Mutating an antibody Fv against a phage J domain-containing protein

The target is a J domain-containing protein from an uncultured Caudovirales phage.

Target sequence: MTPHELEDIYRAATALSRDRATDEVLRRMEQAYIEKWKMSHPDRGDDRDDAYRMVRAIGEFRNELTALAAEPTVTAFNRRLKRGP

Starting Fv, numbered sequentially along each chain: VH: DVQLQESGPSLVKPSQTLSLTCSVTGDSITSKDWSWIRKFPGNRLEYMGYVDADGNTYYNPSLKSRISITRDTSKNQYYLDLNSVTTEDTATYYCANEIGEYWGQGTLVTVSA VL: DIVLTQSPATLSVTPGNSVSLSCRASQSISSLFHWYQQKSHESPRLLIKFISNLESGIPSRFSGSGSGTDFTLSINSVETEDFGMYFCQQESYIPYTFGGGTKLEIK

Modelled complex:
């Protein structure tokens, strides 16, 4: 991947992490699966486990997006370390 | 009515493998995700890992080289193996379903020469 | 690793009074945050899942709130059966971690 392609990806990740529509979609999906978990019965635990996994996956998506948006800062910090004192 | 019960040795020597069994009744082991959690002296809890309904595993990275979680669906049991134990592995070990609804009673394992 | 710092370490309360228990994360975490109760000689018991959702069978005097780094468990009108240890847990980042606990005891 070229440096230009990486910069485009970082800009897109930053834009998505700040986008109100994306956040609202993720929030709605998360709440729907939490509600499915609340309405499930322990003796039919299949739905509870699947709902829980979906909430976790949504959280992981948010975490990965944040990490991708932060990569330029981490790269700049690492270059400073290599330059030494 | 789902019930979990830990079993295994209460005393293990350093450098040996700690092996525990969780027996599950009231549900099929393939219907849920199953965890091991331990509580150290001083009330510190540590999440060790889980095995999911499909048999895939997650392990705490601090334990990844030493831990194995397996299951036997014909016995409706899942297992913890922790290799190369030290006195720092002395704890009460709990089995639980991953979402935290059901817990075993816990078993104290002491690692001592 | 995400450090969850619970405060106070011990909280003395007269039954009937209300209390709040604090859990602070070392960095911002998602809705994958839960509360457990553990009484003497018992296993942990799930109280609240996903910050604020009461588990079935948990009395409505318990409530959870918070976001980001700051989370609170509230107990309105503490009853004698509520004394024991309370732990917070996060599952937003690997490894999953627990707080150090708050002991709720009778004043």
């Amino acid at each position: 991947m070229t440096p230009h392609e990486l910069e485009d990806i970082y800009r897109a990740a930053t834009a998505l992490s700040r986008d109100r529509a994306t956040d609202e979609v993720l929030r709605r999906m998360e709440q729907a699966y939490i509600e499915k978990w609340k309405m499930s019965h322990p003796d039919r635990g299949d739905d509870r486990d699947d709902a829980y996994r979906m909430v976790r996956a949504i959280g992981e998506f948010r975490n990965e997006l944040t990490a991708l948006a932060a990569e330029p800062t981490v790269t700049a910090f690492n270059r400073r370390l290599k330059r030494g004192p | 009515d789902v019930q979990l019960q830990e079993s295994g040795p209460s005393l293990v020597k350093p450098s040996q493998t700690l092996s525990l069994t969780c027996s599950v009744t009231g549900d099929s082991i393939t219907s849920k995700d199953w965890s091991w959690i331990r509580k150290f002296p001083g009330n510190r809890l540590e999440y060790m890992g889980y095995v999911d309904a499909d048999g895939n595993t997650y392990y705490n990275p601090s334990l990844k080289s030493r831990i194995s979680i397996t299951r036997d669906t014909s016995k409706n049991q899942y297992y913890l193996d922790l290799n190369s134990v030290t006195t720092e592995d002395t704890a009460t070990y709990y089995c639980a379903n991953e979402i935290g609804e059901y817990w075993g009673q816990g078993t104290l394992v002491t690692v001592s020469a | 690793d995400i450090v969850l710092t619970q405060s106070p370490a011990t909280l003395s309360v007269t039954p009937g009074n209300s209390v709040s228990l604090s859990c602070r994360a070392s960095q911002s975490i998602s809705s994958l945050f839960h509360w457990y109760q553990q009484k003497s000689h018992e296993s942990p018991r799930l109280l609240i899942k996903f910050i604020s959702n009461l588990e079935s069978g948990i009395p409505s005097r318990f409530s959870g709130s918070g976001s980001g780094t700051d989370f609170t468990l509230s107990i309105n009108s503490v009853e004698t059966e509520d004394f024991g240890m309370y732990f917070c847990q996060q599952e937003s980042y690997i490894p999953y971690t627990f707080g150090g606990g708050t002991k709720l005891e009778i004043k």

Every structure and binding effect here is a computer prediction, not a measurement.

The first variant pairs H:D33Y with L:S31F (H: and L: mark the binder's heavy and light chains; target residues have no prefix), and its predicted binding is looser than the start's. Both mutations put aromatic rings into the first CDR loops. Neither design settles into a reliable position on the target, so contacts can't explain the difference. The start remains the baseline, the best design so far.

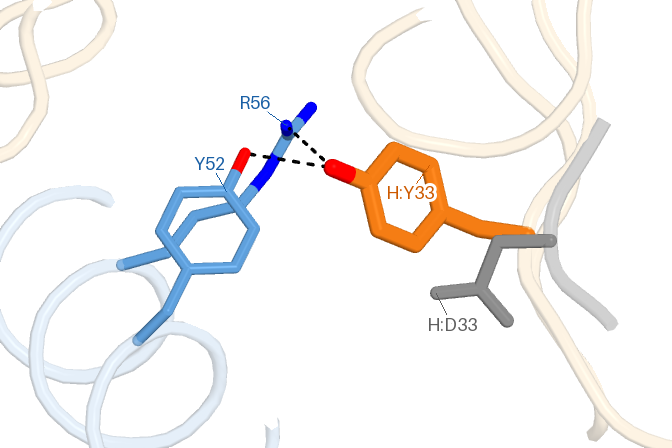
H:D33Y near Y52 and R56, with the old binder overlaid on the new pose, the old side chain gray, the new one orange and target residues blue. Throughout, dashed lines are the polar contacts of just the one model drawn; a bond that most other predictions lack is treated as absent in the text.

Against that baseline, H:S31R with H:E98M raises predicted affinity sharply. The Fv now has a defined pose, with H:M98 in CDR-H3 resting against Y52 and R56, and H:R31 in CDR-H1 grazing D46, D49 and R53. Methionine may suit the tyrosine ring and arginine stem better than a charged glutamate does, though neither mutation can take sole credit. Both carry forward.

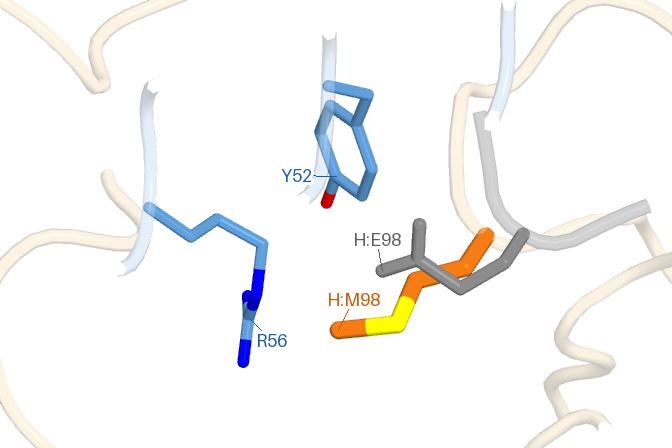
H:E98M beside target residues Y52 and R56.

Introduced together, L:N53Q and L:Y96R leave modelled affinity badly compromised, and both are dropped. In the baseline, L:N53 in CDR-L2 leans on K38 and L:Y96 in CDR-L3 hydrogen-bonds to R56. The variant can't be placed with confidence. An arginine facing R56 could turn a hydrogen bond into repulsion, but the longer glutamine may also contribute.

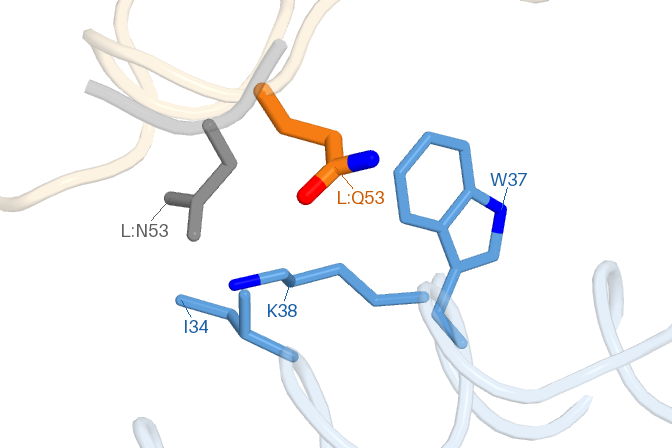
L:N53Q with the target's I34, W37 and K38.

The H:M98Y and L:F50W variant is predicted to lose affinity, so the baseline stands. The tyrosine still meets Y52 and R56, and the CDR-L2 tryptophan covers I34, W37, Y52 and V55 as phenylalanine did. Elsewhere, H:D33 gains a salt bridge to R56, while H:I99 loses its packing against D49 and H:E101 against R48. The larger rings may nudge CDR-H3 out of place.

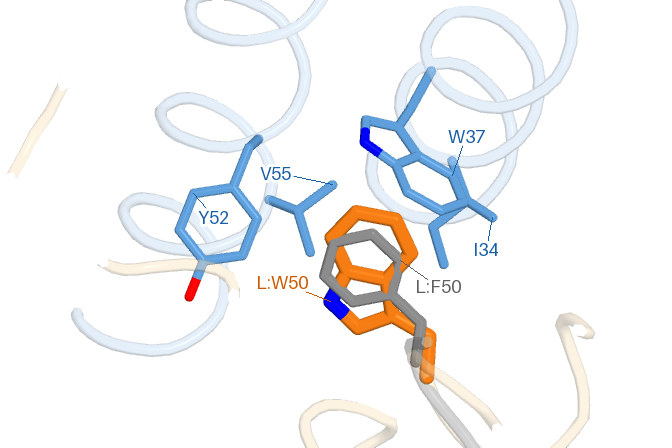
L:F50W among target residues I34, W37, Y52 and V55.

Next come H:A53Y and H:I99F, which are expected to loosen binding and are not kept. In CDR-H2, tyrosine lies against R53, which alanine only brushed. In CDR-H3, phenylalanine retains Y52 but trades D49 for W37 and R48. Reaching new neighbours need not mean a better fit.

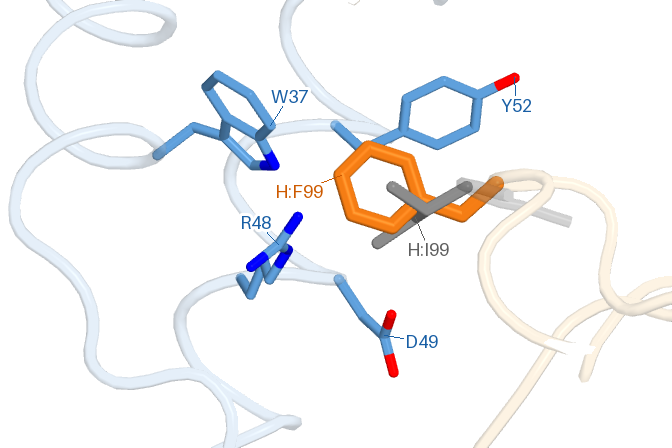
H:I99F with the target's W37, R48, D49 and Y52.

Relative to the baseline, H:M98W alone lowers computed affinity steeply and is discarded. Methionine lay against Y52 and R56, whereas the tryptophan variant has no dependable pose. This spot probably accommodates a slim, flexible chain much better than a rigid double ring.

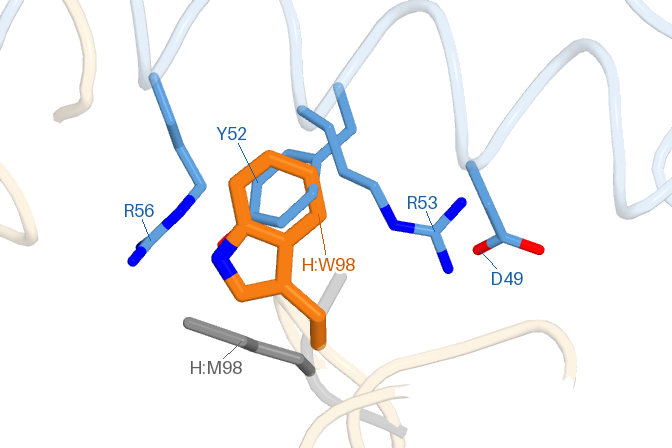
H:M98W overlaid on the earlier design's pose, near D49, Y52, R53 and R56.

With L:K49I and L:Y93V introduced, predicted affinity is roughly conserved, and the baseline stays. At the framework position L:49, isoleucine keeps lysine's contact with W37 but not Y52. In CDR-L3, valine gives up tyrosine's packing on N63. H:I99 also stops packing against D49, and H:E101 against R48, so these contacts seem dispensable here or are somehow offset.

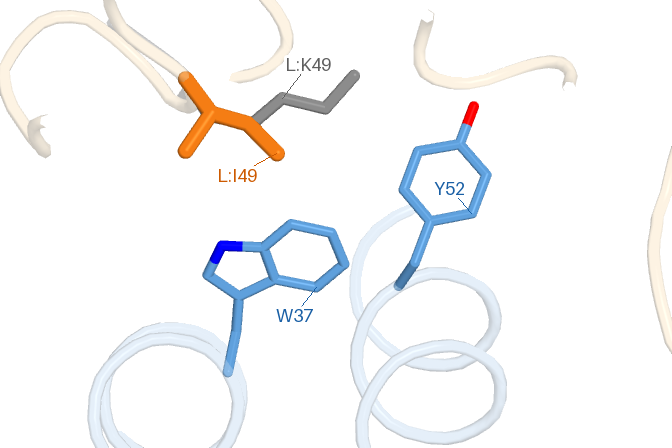
L:K49I beside target residues W37 and Y52.

The L:K49F and L:N53Y variant loses modelled affinity and is set aside. L:F49 touches W37 but loses Y52, while L:Y53 adds I34 to the existing K38 contact. The heavy chain shifts too: H:D33 pairs with R56, H:E101 reaches W37, H:I99 leaves D49, and H:D27 comes close to D49. That meeting of negative charges may be part of the cost.

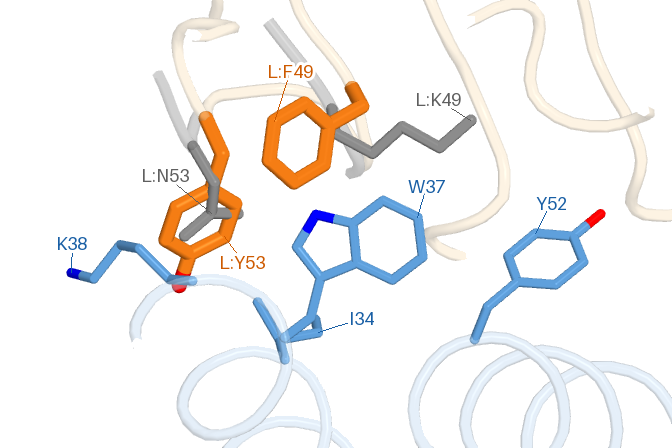
L:N53Y and L:K49F with the target's I34, W37, K38 and Y52.

For L:L32Y on its own, the prediction is much looser binding, so leucine stays. This CDR-L1 residue nestles against V55 and R56 on a target helix, and with tyrosine the pose becomes uncertain. The likely reason is that an aromatic ring is too bulky for the space.

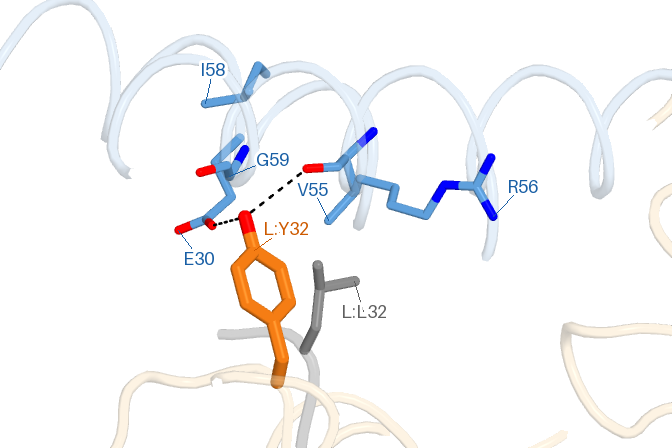
L:L32Y near target residues E30, V55, R56, I58 and G59.

Compared with the baseline, H:D33N plus L:F50V greatly lowers predicted affinity, and neither is kept. Asparagine removes the charge behind a CDR-H1 salt bridge to R53, and valine removes the ring spanning I34, W37, Y52 and V55. No trustworthy pose remains, and either loss could be responsible.

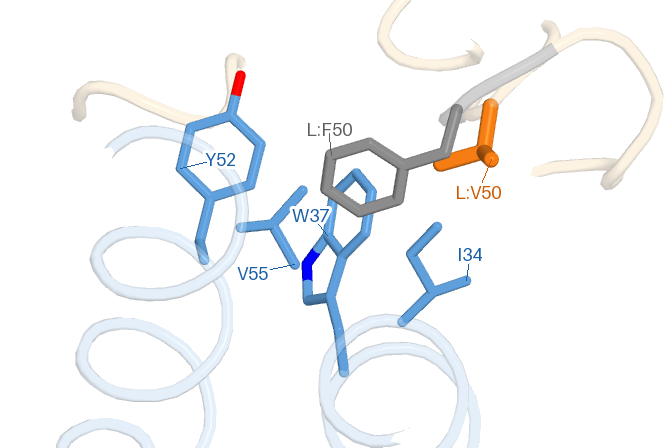
L:F50V with the target's I34, W37, Y52 and V55.

Introduced into the binder, L:Y93S improves computed affinity and joins the baseline. Tyrosine rested on N63, which serine only skims, and L:N53 loses its contact with K38. These contacts don't explain the gain, but they suggest that a large side chain is unnecessary at this CDR-L3 position.

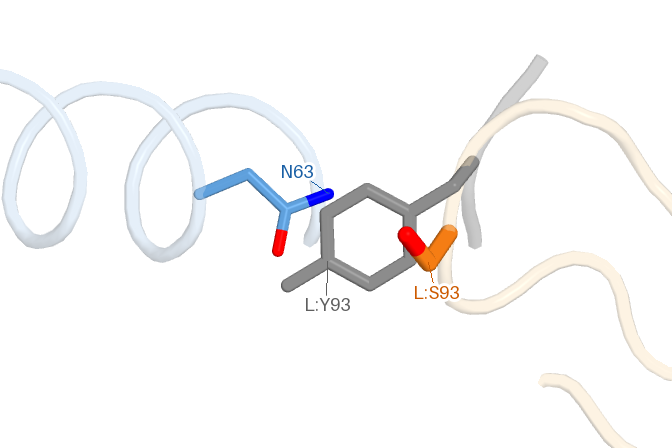
L:Y93S beside the target's N63.

The H:E101L and L:L32F variant loses a great deal of predicted affinity and is dropped. Its placement on the target is unresolved. In the baseline, H:E101 in CDR-H3 lies along R48 and forms a salt bridge with it, despite the like charge of nearby D49. Leucine can't make that bridge. Meanwhile L:32 again receives a ring next to V55 and R56, which fits the crowding explanation without isolating it.

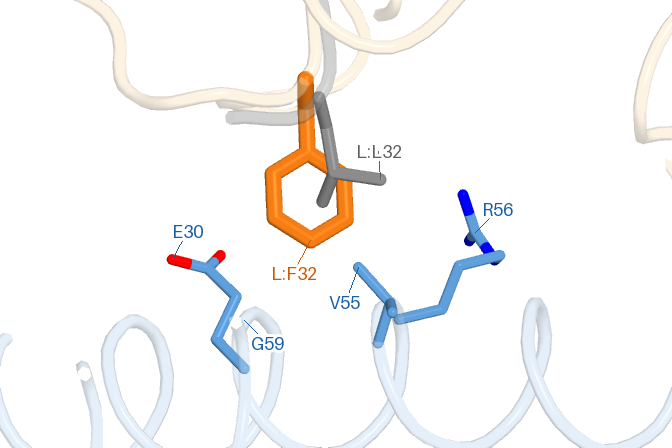
L:L32F near target residues E30, V55, R56 and G59.

With H:R31K and H:K32D, binding is expected to be far looser, and the baseline holds. In that baseline, H:R31 forms a salt bridge with D46 and a backbone hydrogen bond to R53, while H:K32 pairs with D49. The variant finds no convincing pose. Lysine preserves the charge at H:31, so the reversal at H:32, facing an acidic patch, is the likelier cause, though the two aren't tested separately.

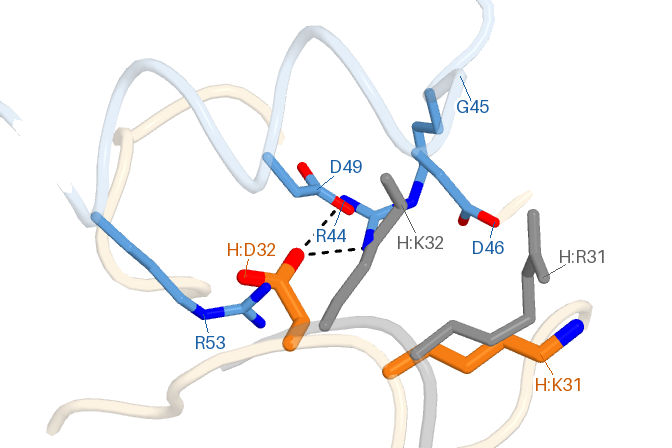
H:K32D and H:R31K with the target's R44, G45, D46, D49 and R53.

Against the baseline, H:E101R with L:S92N raises predicted affinity, and both carry forward. H:R101 gives up glutamate's bridge to R48 for one to D43 and rests on P42, although it sits near R48's positive charge. Its neighbour H:Y102 gains hydrogen bonds to D43 and the P42 backbone. In CDR-L3, L:N92 keeps serine's backbone hydrogen bond to N63. Elsewhere, L:N53 regains K38 and L:S31 loses a hydrogen bond to E30. The new hold on the P42 and D43 loop plausibly drives the gain, but L:S92N may share in it.

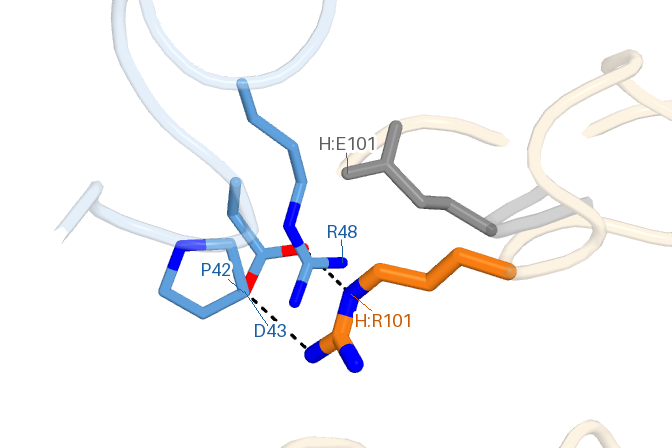
H:E101R among target residues P42, D43 and R48.

Introducing L:E55D leaves modelled affinity about the same, so glutamate stays. The shorter CDR-L2 side chain still forms the salt bridge to R48, while L:N53 slips off K38. Either acid apparently has enough reach.

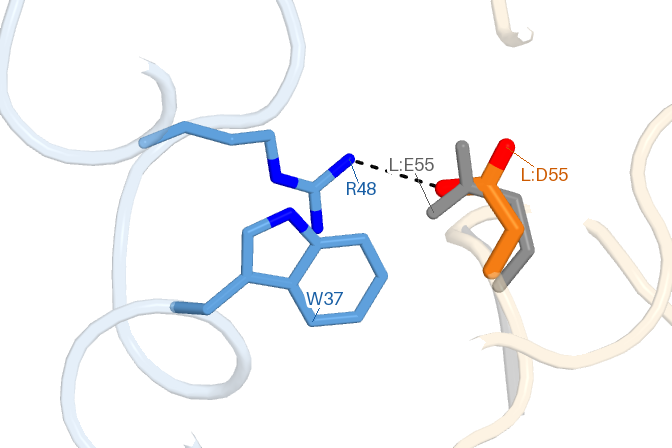
L:E55D beside the target's W37 and R48.

The H:R31S and H:M98Y variant is predicted to lose affinity heavily and is not adopted. Back at serine, H:31 loses its links to D46 and R53 and merely brushes D49. H:Y98 keeps the packing on Y52 and R56 and adds a hydrogen bond to R56. H:K32 picks up a bridge to D46 and packing on D49, and L:N53 reaches W37, but H:Y102 loses its bond to P42 and L:E91 its packing on Y52. Both the missing arginine and the bulkier ring may matter.

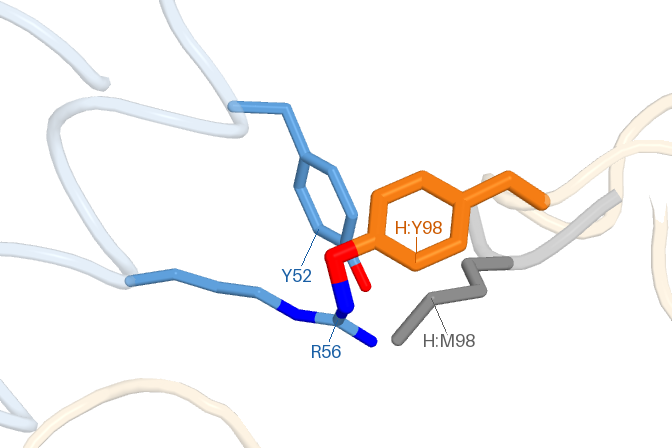
H:M98Y with target residues Y52 and R56.

The best design overall carries H:S31R, H:E98M, H:E101R, L:S92N and L:Y93S. It has a confidently modelled interface and is predicted to bind far better than the start.

Final sequence: VH: DVQLQESGPSLVKPSQTLSLTCSVTGDSITRKDWSWIRKFPGNRLEYMGYVDADGNTYYNPSLKSRISITRDTSKNQYYLDLNSVTTEDTATYYCANMIGRYWGQGTLVTVSA VL: DIVLTQSPATLSVTPGNSVSLSCRASQSISSLFHWYQQKSHESPRLLIKFISNLESGIPSRFSGSGSGTDFTLSINSVETEDFGMYFCQQENSIPYTFGGGTKLEIK

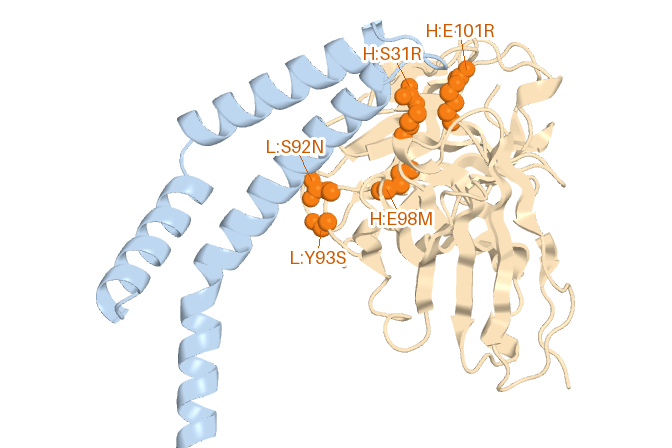
The whole final complex, with the target pale blue, the binder pale orange and side chains that differ from the start as orange spheres.

The predictions favor a binder that covers the helical surface around W37, Y52, V55 and R56 with hydrophobic side chains of well-matched size: methionine at H:98, isoleucine at H:99, leucine at L:32 and phenylalanine at L:50. Hydrogen bonds flank this core, from H:Y50 and L:Y96 to R56 and from L:E91 to Y52.

Around it, they favor complementary charges. Positive residues at H:31, H:32 and H:101 meet D46, D49 and D43 respectively, with H:Y102 helping to hold the target's loop. Acids at H:33 and L:55 meet R53 and R48. At L:93, a small serine is preferred to tyrosine.

The main thing to avoid is extra bulk in the core, where tryptophan at H:98 or tyrosine at L:32 is enough to cause a large predicted loss. Paired mutations also argue, less directly, against an acid at H:32, an arginine at L:96, removing the charge at H:31 or H:33, and shrinking L:F50.